The binder covered a largely helical surface of an ABM domain-containing protein from Eubacteriales, where phenylalanine, valine and methionine side chains formed a hydrophobic patch among charged and polar residues. All structures and binding effects described here are model predictions, not experimental findings.

Target sequence: MHEITLIVKYFIKDDMLNEFLAVLKNNGFPEVVQSENGCIEYNYFVPAFGKENVVVLIEKWESEKLQKEHLNTPHMQKMKTFKDSFVEKTTVEIF

Starting binder, a nanobody numbered sequentially along its chain: QWQLVESGGGLVQAGGSLRLSCTASGFISNIILEAWYRQTAGNEREWVAFINKGGDTDYAKSVKGRFTISRDNAKNTVYLQMNSLKPEDTAVYYCATFRELTDRKTKKHWGQGTPVTVSS

The two are predicted to dock like this:
Amino acid sequence: MHEITLIVKYFIKDDMLNEFLAVLKNNGFPEVVQSENGCIEYNYFVPAFGKENVVVLIEKWESEKLQKEHLNTPHMQKMKTFKDSFVEKTTVEIF
Amino acid sequence: QWQLVESGGGLVQAGGSLRLSCTASGFISNIILEAWYRQTAGNEREWVAFINKGGDTDYAKSVKGRFTISRDNAKNTVYLQMNSLKPEDTAVYYCATFRELTDRKTKKHWGQGTPVTVSS
């Protein structure tokens, strides 16, 4: 089993950052994910400086298998239904 | 241009129900999200409910289980059914529509607001 780290960047549609953050908070993110089996780290960051409308998510999982199981949880499936309403582009880097 | 017009507010006793309506006057293209917000005097507008293009909904914790957002596309109208109302629900309720512009920018459109008073 190899630990994996993901850096996810959500590039948010103009004027929708607050709405994106509100939906995350209301659905218990990040805490609901931090309680999942195999979750080592799951935190959101907004840049302190700069003009990009971006939210960075840093995840660390005990294994790739457990990270894939995370994607199938009910709370992730719900967020998937809303993601396209707020997010213009998503990038993922895996380490 | 077009407008969002809210209706259905008023005075109601605690435990009662109201149904708010938000109708667009005219055709609006590229709607990505429709929402209800509320505002009490001296405070920022507070999110209440969202409904997205696919009909998926989400609610603030303070109203979940009591309020239901829905949409009738034939009538170009979004509803907020408010049940089991509490004095804390007293506010001016605003509908909002988010649409995507051709340059990929998002524009939020507000209605004028409809007052709701819940008496104890």

At the outset, the binder's CDR1 touched target Met16 and Phe86. Its CDR2 lay across the helices carrying target Asn26 and Phe82, while its CDR3 reached target Lys13, Met16, Glu19 and Glu88.

## Trial 1: Position 33

The first substitution changed binder leucine 33 to phenylalanine in CDR1, where the leucine rested against target Phe86. The variant was predicted to perform worse than the starting design. It could not be placed reliably, so its contacts were unknown, though the larger ring may have crowded this spot.

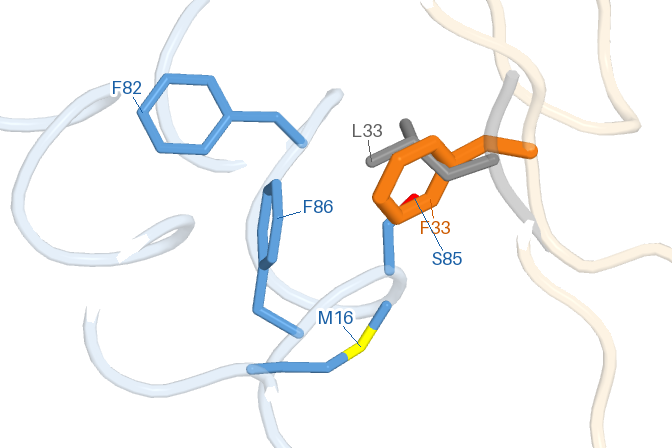
Leucine 33 to phenylalanine, with the old side chain gray, the new one orange, and target Met16, Phe82, Ser85 and Phe86 blue. Each close-up shows one of several predicted models, with close polar atoms joined by dashes; the discussion ignores those that don't recur across predictions.

## Trial 2: Position 52

Changing binder asparagine 52 to tryptophan replaced a CDR2 residue that hydrogen-bonded to the backbone of target Thr81 and touched Phe82. Predicted affinity fell far below that of the starting design. No dependable pose emerged, but a bulky indole probably could not reproduce the small amide's fit against the helix.

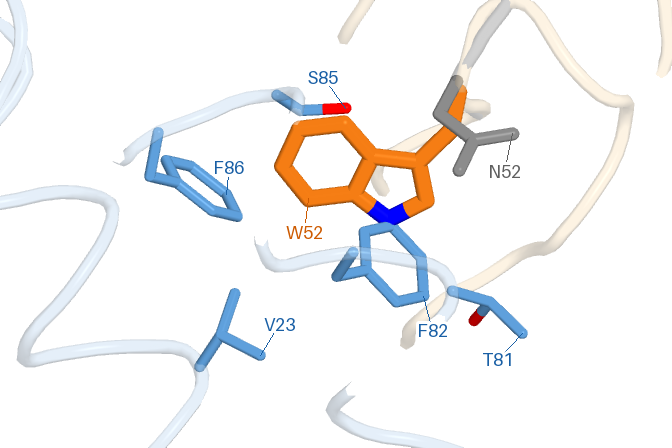
Asparagine 52 to tryptophan, with target Thr81, Phe82, Ser85 and Phe86.

## Trial 3: Position 32

In CDR1, binder isoleucine 32 was changed to arginine, replacing a side chain that leaned on target Met16. The computed result was a large decrease in binding, so the starting design stayed. The variant's placement was uncertain; a long, charged side chain may have been a poor partner for methionine.

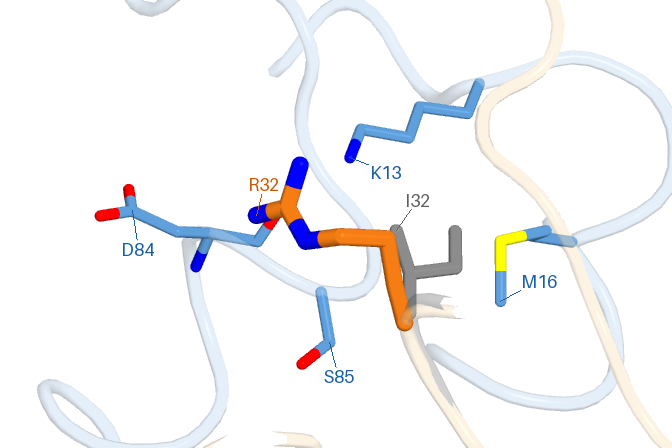
Isoleucine 32 to arginine, with target Lys13, Met16, Asp84 and Ser85.

## Trial 4: Position 103

This trial changed binder aspartate 103 to arginine, at a CDR3 position with no consistent target contact. The variant performed better than the starting design in the predictions and was carried forward. Arg103 only grazed target Lys13 and Glu88, but binder Arg104 gained a salt bridge and a backbone-to-backbone hydrogen bond with target Asp14. Reversing the charge probably helped the loop settle near these acidic residues.

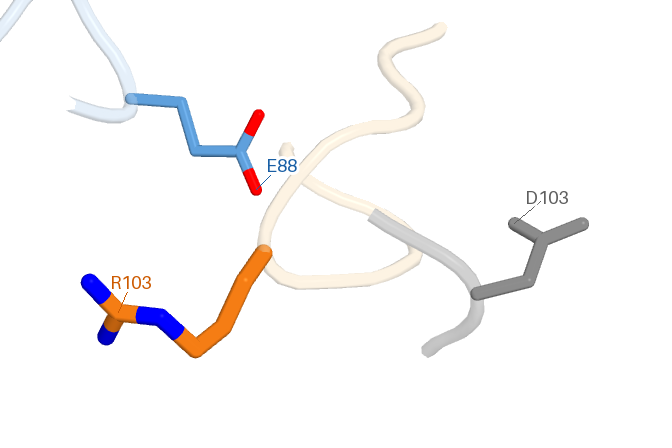
Aspartate 103 to arginine, with target Glu88.

## Trial 5: Position 98

Binder phenylalanine 98, which lay against target Met16 and Glu19 from CDR3, was changed to asparagine. Modelled affinity trailed the best design so far by a wide margin. Asn98 kept only the Met16 contact, and binder Ile32 and Thr106 both lost theirs with that methionine, although binder Phe50 gained one with target Phe82. The ring seemed to organize the packing around Met16.

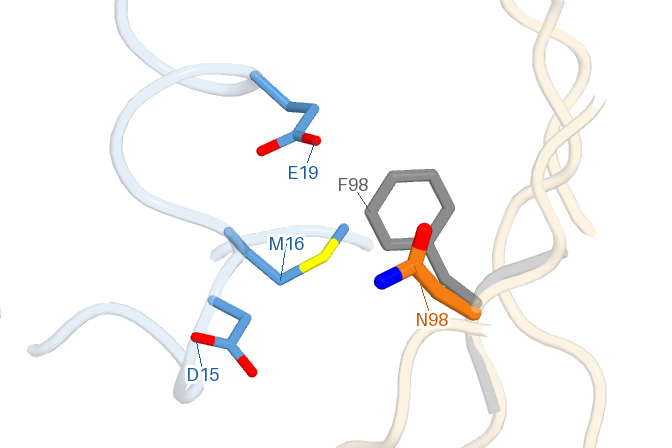
Phenylalanine 98 to asparagine, with target Asp15, Met16 and Glu19.

## Trial 6: Position 103

Changing binder arginine 103 to lysine altered the residue that brushed target Lys13 and Glu88. Predicted binding was essentially unchanged, and arginine was retained. The lysine's backbone hydrogen-bonded to target Lys13. Positive charge appeared to matter more than the group carrying it.

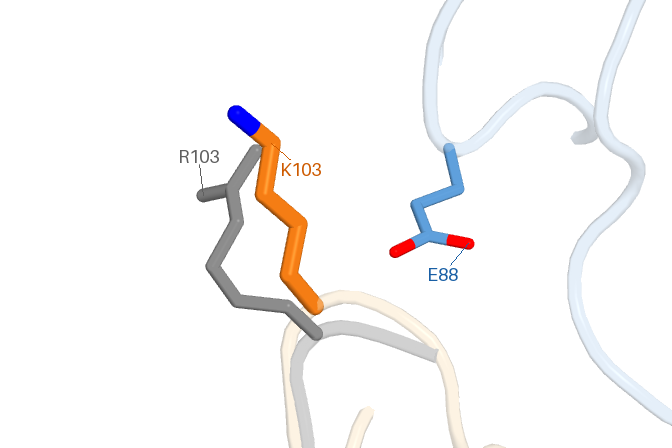
Arginine 103 to lysine, with target Glu88.

## Trial 7: Position 99

Binder arginine 99, a CDR3 residue without lasting target contacts, was changed to glutamate. The variant was predicted to perform on par with the best design so far and was not kept. Glutamate also found no steady partner, which probably explained why either charge was tolerated.

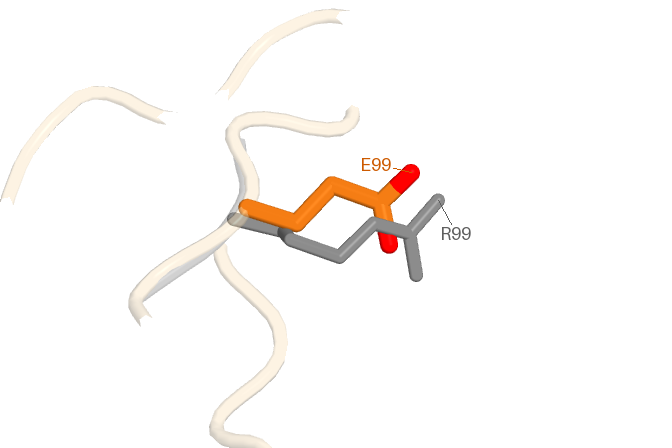
Arginine 99 to glutamate, with no target residue close enough to show.

## Trial 8: Position 104

In CDR3, binder arginine 104 was changed to tyrosine. The arginine had touched target Glu88 and held Asp14 through a salt bridge and a backbone hydrogen bond. Computed affinity fell short of the best design so far. Tyrosine preserved all but the salt bridge, and binder Arg103 formed one with target Glu88. That new pairing apparently did not compensate for the one lost.

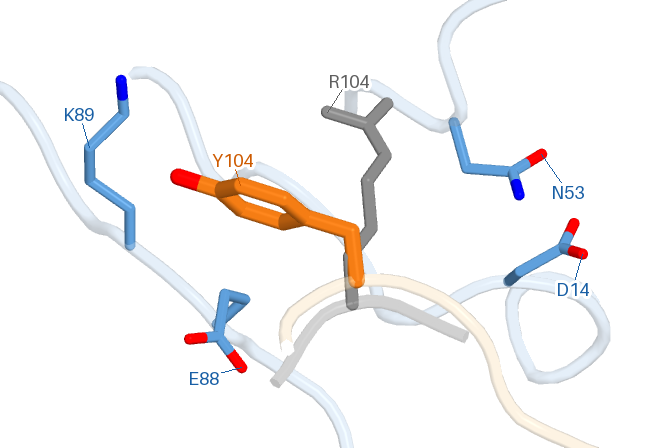
Arginine 104 to tyrosine, with target Asp14, Asn53, Glu88 and Lys89.

## Trial 9: Position 103

Binder arginine 103, still in glancing contact with target Lys13 and Glu88, was changed to glutamate. Predicted binding decreased relative to the best design so far. The new carboxylate sat close to target Glu88, suggesting repulsion between like charges.

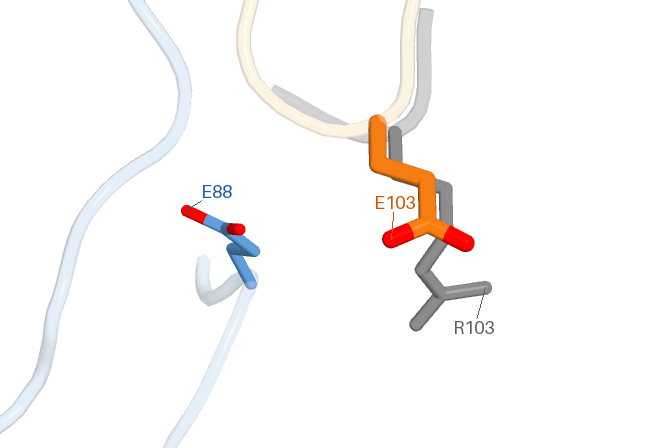
Arginine 103 to glutamate, with target Glu88.

## Trial 10: Position 105

The substitution of binder lysine 105 to arginine involved a CDR3 residue that lightly touched target Asp14. The modelled variant performed about as well as the best design so far, and lysine stayed. Arginine made the same marginal contact, probably too slight to distinguish the two basic side chains.

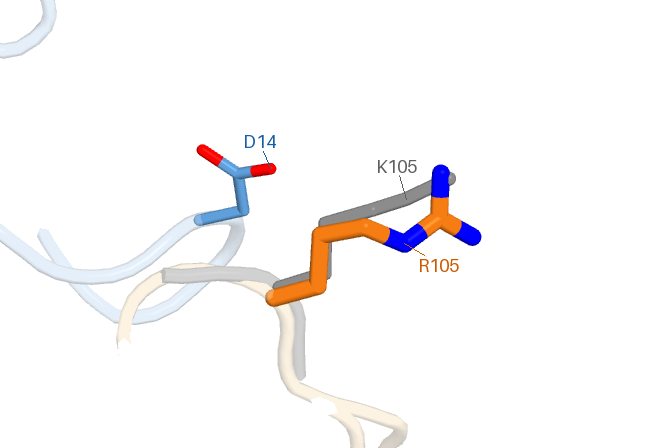
Lysine 105 to arginine, with target Asp14.

## Trial 11: Position 108

Binder lysine 108 in CDR3, a salt-bridge partner of target Glu19, was changed to asparagine. Expected affinity dropped far behind that of the best design so far. The variant had no trustworthy pose, but a short, neutral amide cannot form that salt bridge, which may have been an important anchor.

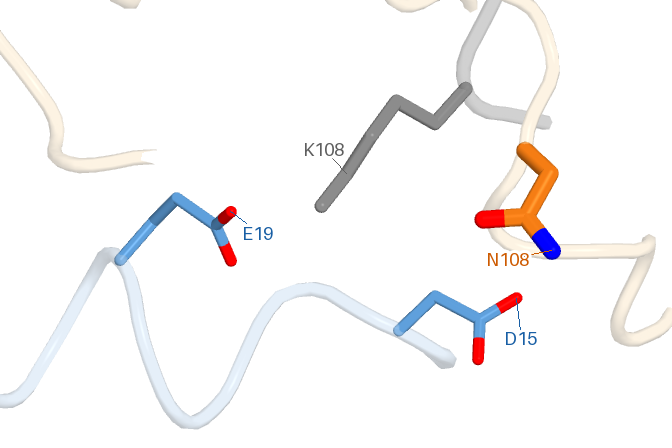
Lysine 108 to asparagine, with target Asp15 and Glu19.

## Trial 12: Position 59

This trial changed binder tyrosine 59 to asparagine in CDR2, where the tyrosine's backbone hydrogen-bonded to target Asn26. Predicted binding increased, and Asn59 joined Arg103 in the best design so far. The backbone bond persisted, and binder Leu33 gained contact with target Phe82. A subtle repositioning was possible, but the local contacts did not explain the gain.

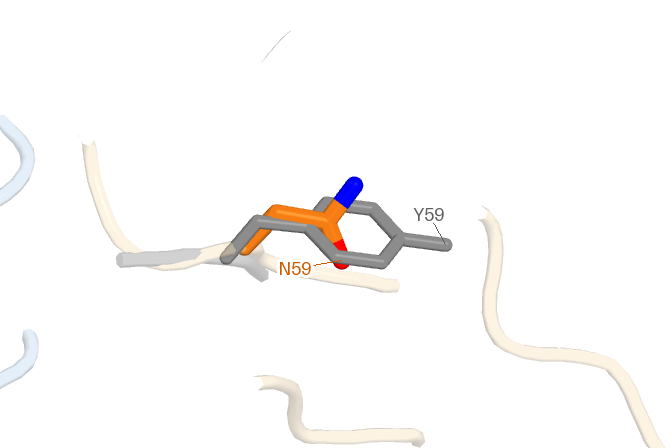
Tyrosine 59 to asparagine, with no target residue close enough to show.

## Trial 13: Position 106

Binder threonine 106 was changed to valine in CDR3. The threonine had nestled against target Lys13 and Met16 and hydrogen-bonded to the Asp14 backbone. The variant was predicted to outperform the best design so far and was adopted.

Valine kept both packing contacts without the hydrogen bond. Binder Ile32 now touched target Ser85, binder Arg104 packed against target Asp14, and binder Lys108 bonded to the backbone of target Asp15, while binder Tyr37 lost its hydrogen bond to target Glu19. A nonpolar side chain of similar shape probably suited the neighboring methionine better.

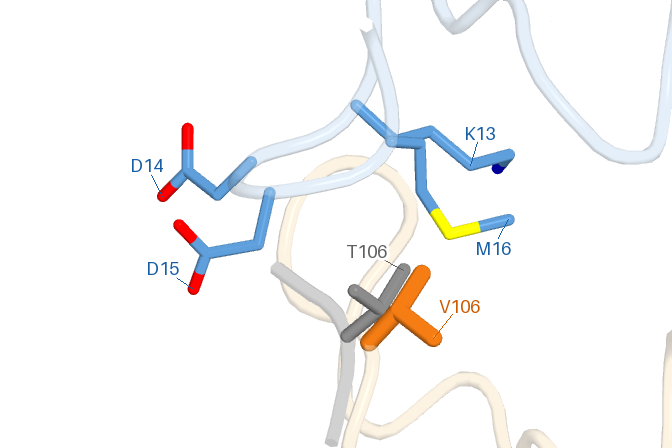
Threonine 106 to valine, with target Lys13, Asp14, Asp15 and Met16.

## Trial 14: Position 104

Binder arginine 104 to tyrosine was tested with Asn59 and Val106 in place. Here the arginine lay against target Asp14 and Glu88, with its salt bridge and backbone bond to Asp14 intact. Predicted affinity trailed the best design so far. Tyrosine kept the backbone bond and Glu88 contact only. Binder Tyr37 regained its bond to target Glu19, while binder Arg103 lost one to target Lys13. The missing charge opposite Asp14 was again the likely cause.

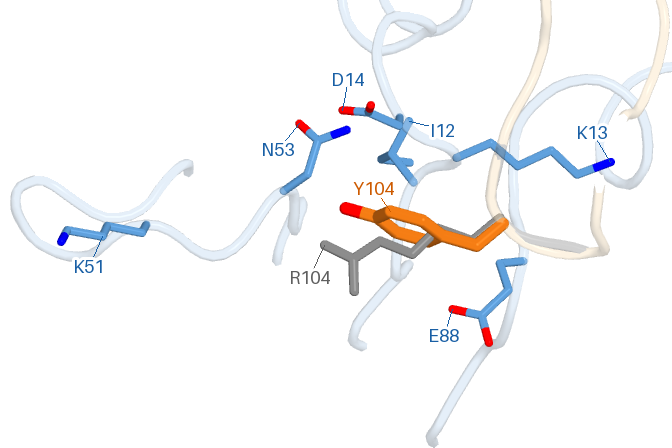
Arginine 104 to tyrosine, with target residues including Lys13, Asp14 and Glu88.

## Trial 15: Position 58

In CDR2, binder aspartate 58 was changed to serine. The aspartate had hydrogen-bonded to target Asn26 and Asn27, touched Lys78 and Phe82, and formed a salt bridge with Lys78. Computed binding decreased, so aspartate remained. Serine retained just the Asn27 and Phe82 contacts. Binder Tyr37, Trp47 and Thr57 gained contacts with target Glu19, Ala22 and Lys78, respectively, but these apparently could not replace the carboxylate's network.

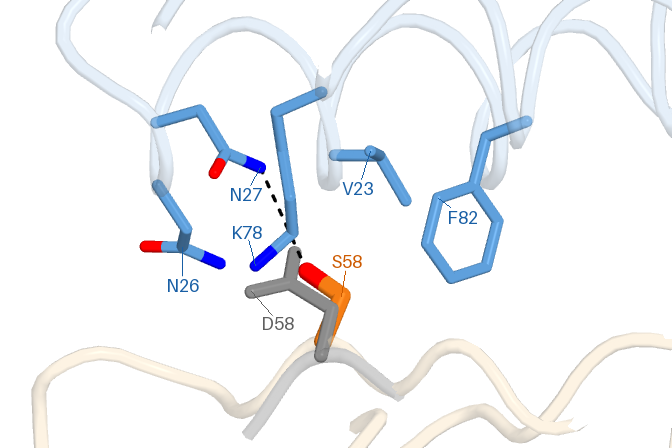
Aspartate 58 to serine, with target Val23, Asn26, Asn27, Lys78 and Phe82.

## Trial 16: Position 103

Changing binder arginine 103 to aspartate restored the original residue. By now the arginine's backbone hydrogen-bonded to target Lys13, and its side chain to the backbone of target Glu88. The variant was predicted to perform worse than the best design so far. Aspartate merely skimmed Glu88, and binder Ile32 lost contact with target Ser85. The lost bonds and the negative charge probably both contributed.

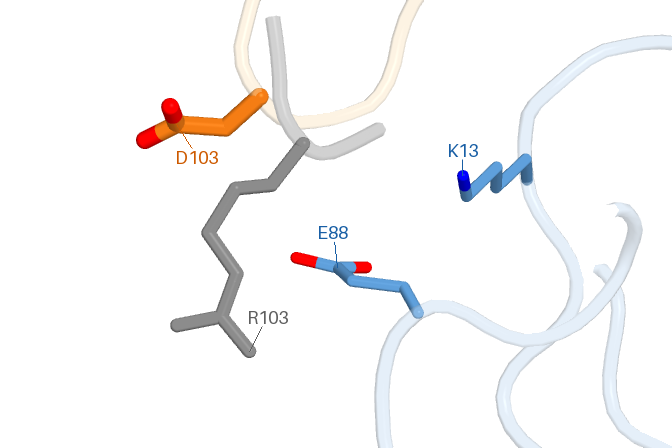
Arginine 103 to aspartate, with target Lys13 and Glu88.

## The resulting design

The best design overall combined aspartate 103 to arginine, tyrosine 59 to asparagine and threonine 106 to valine. It was predicted to bind far better than the starting design, with moderate confidence in the modelled interface.

Final sequence: QWQLVESGGGLVQAGGSLRLSCTASGFISNIILEAWYRQTAGNEREWVAFINKGGDTDNAKSVKGRFTISRDNAKNTVYLQMNSLKPEDTAVYYCATFRELTRRKVKKHWGQGTPVTVSS

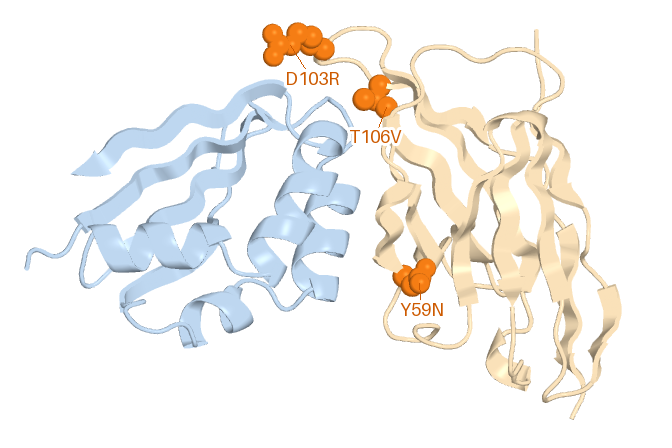
The final complex, with the target pale blue, the binder pale orange, and binder Asn59, Arg103 and Val106 as orange spheres.

## What the target favored

The predictions favored well-fitted nonpolar side chains on the hydrophobic patch: binder Phe98 and Val106 against target Met16, binder Leu33 against target Phe82 and Phe86, and binder Ile32 nearby. Binder Phe50 also packed broadly but was never varied. Along the helices, asparagine was preferred to the aromatic residues tried at binder positions 52 and 59, though the reason at 59 remained unclear.

Around this patch, the predictions favored complementary charges: binder Asp58 for target Lys78, binder Lys108 for target Glu19, binder Arg104 for target Asp14, and arginine or lysine at binder position 103 near target Glu88. Binder positions 99 and 105 tolerated the substitutions tried.

The binder residues most strongly disfavored were arginine at 32, tryptophan at 52, and asparagine at 98 or 108. The predictions also argued against phenylalanine at 33, serine at 58, an acidic residue at 103 and tyrosine at 104.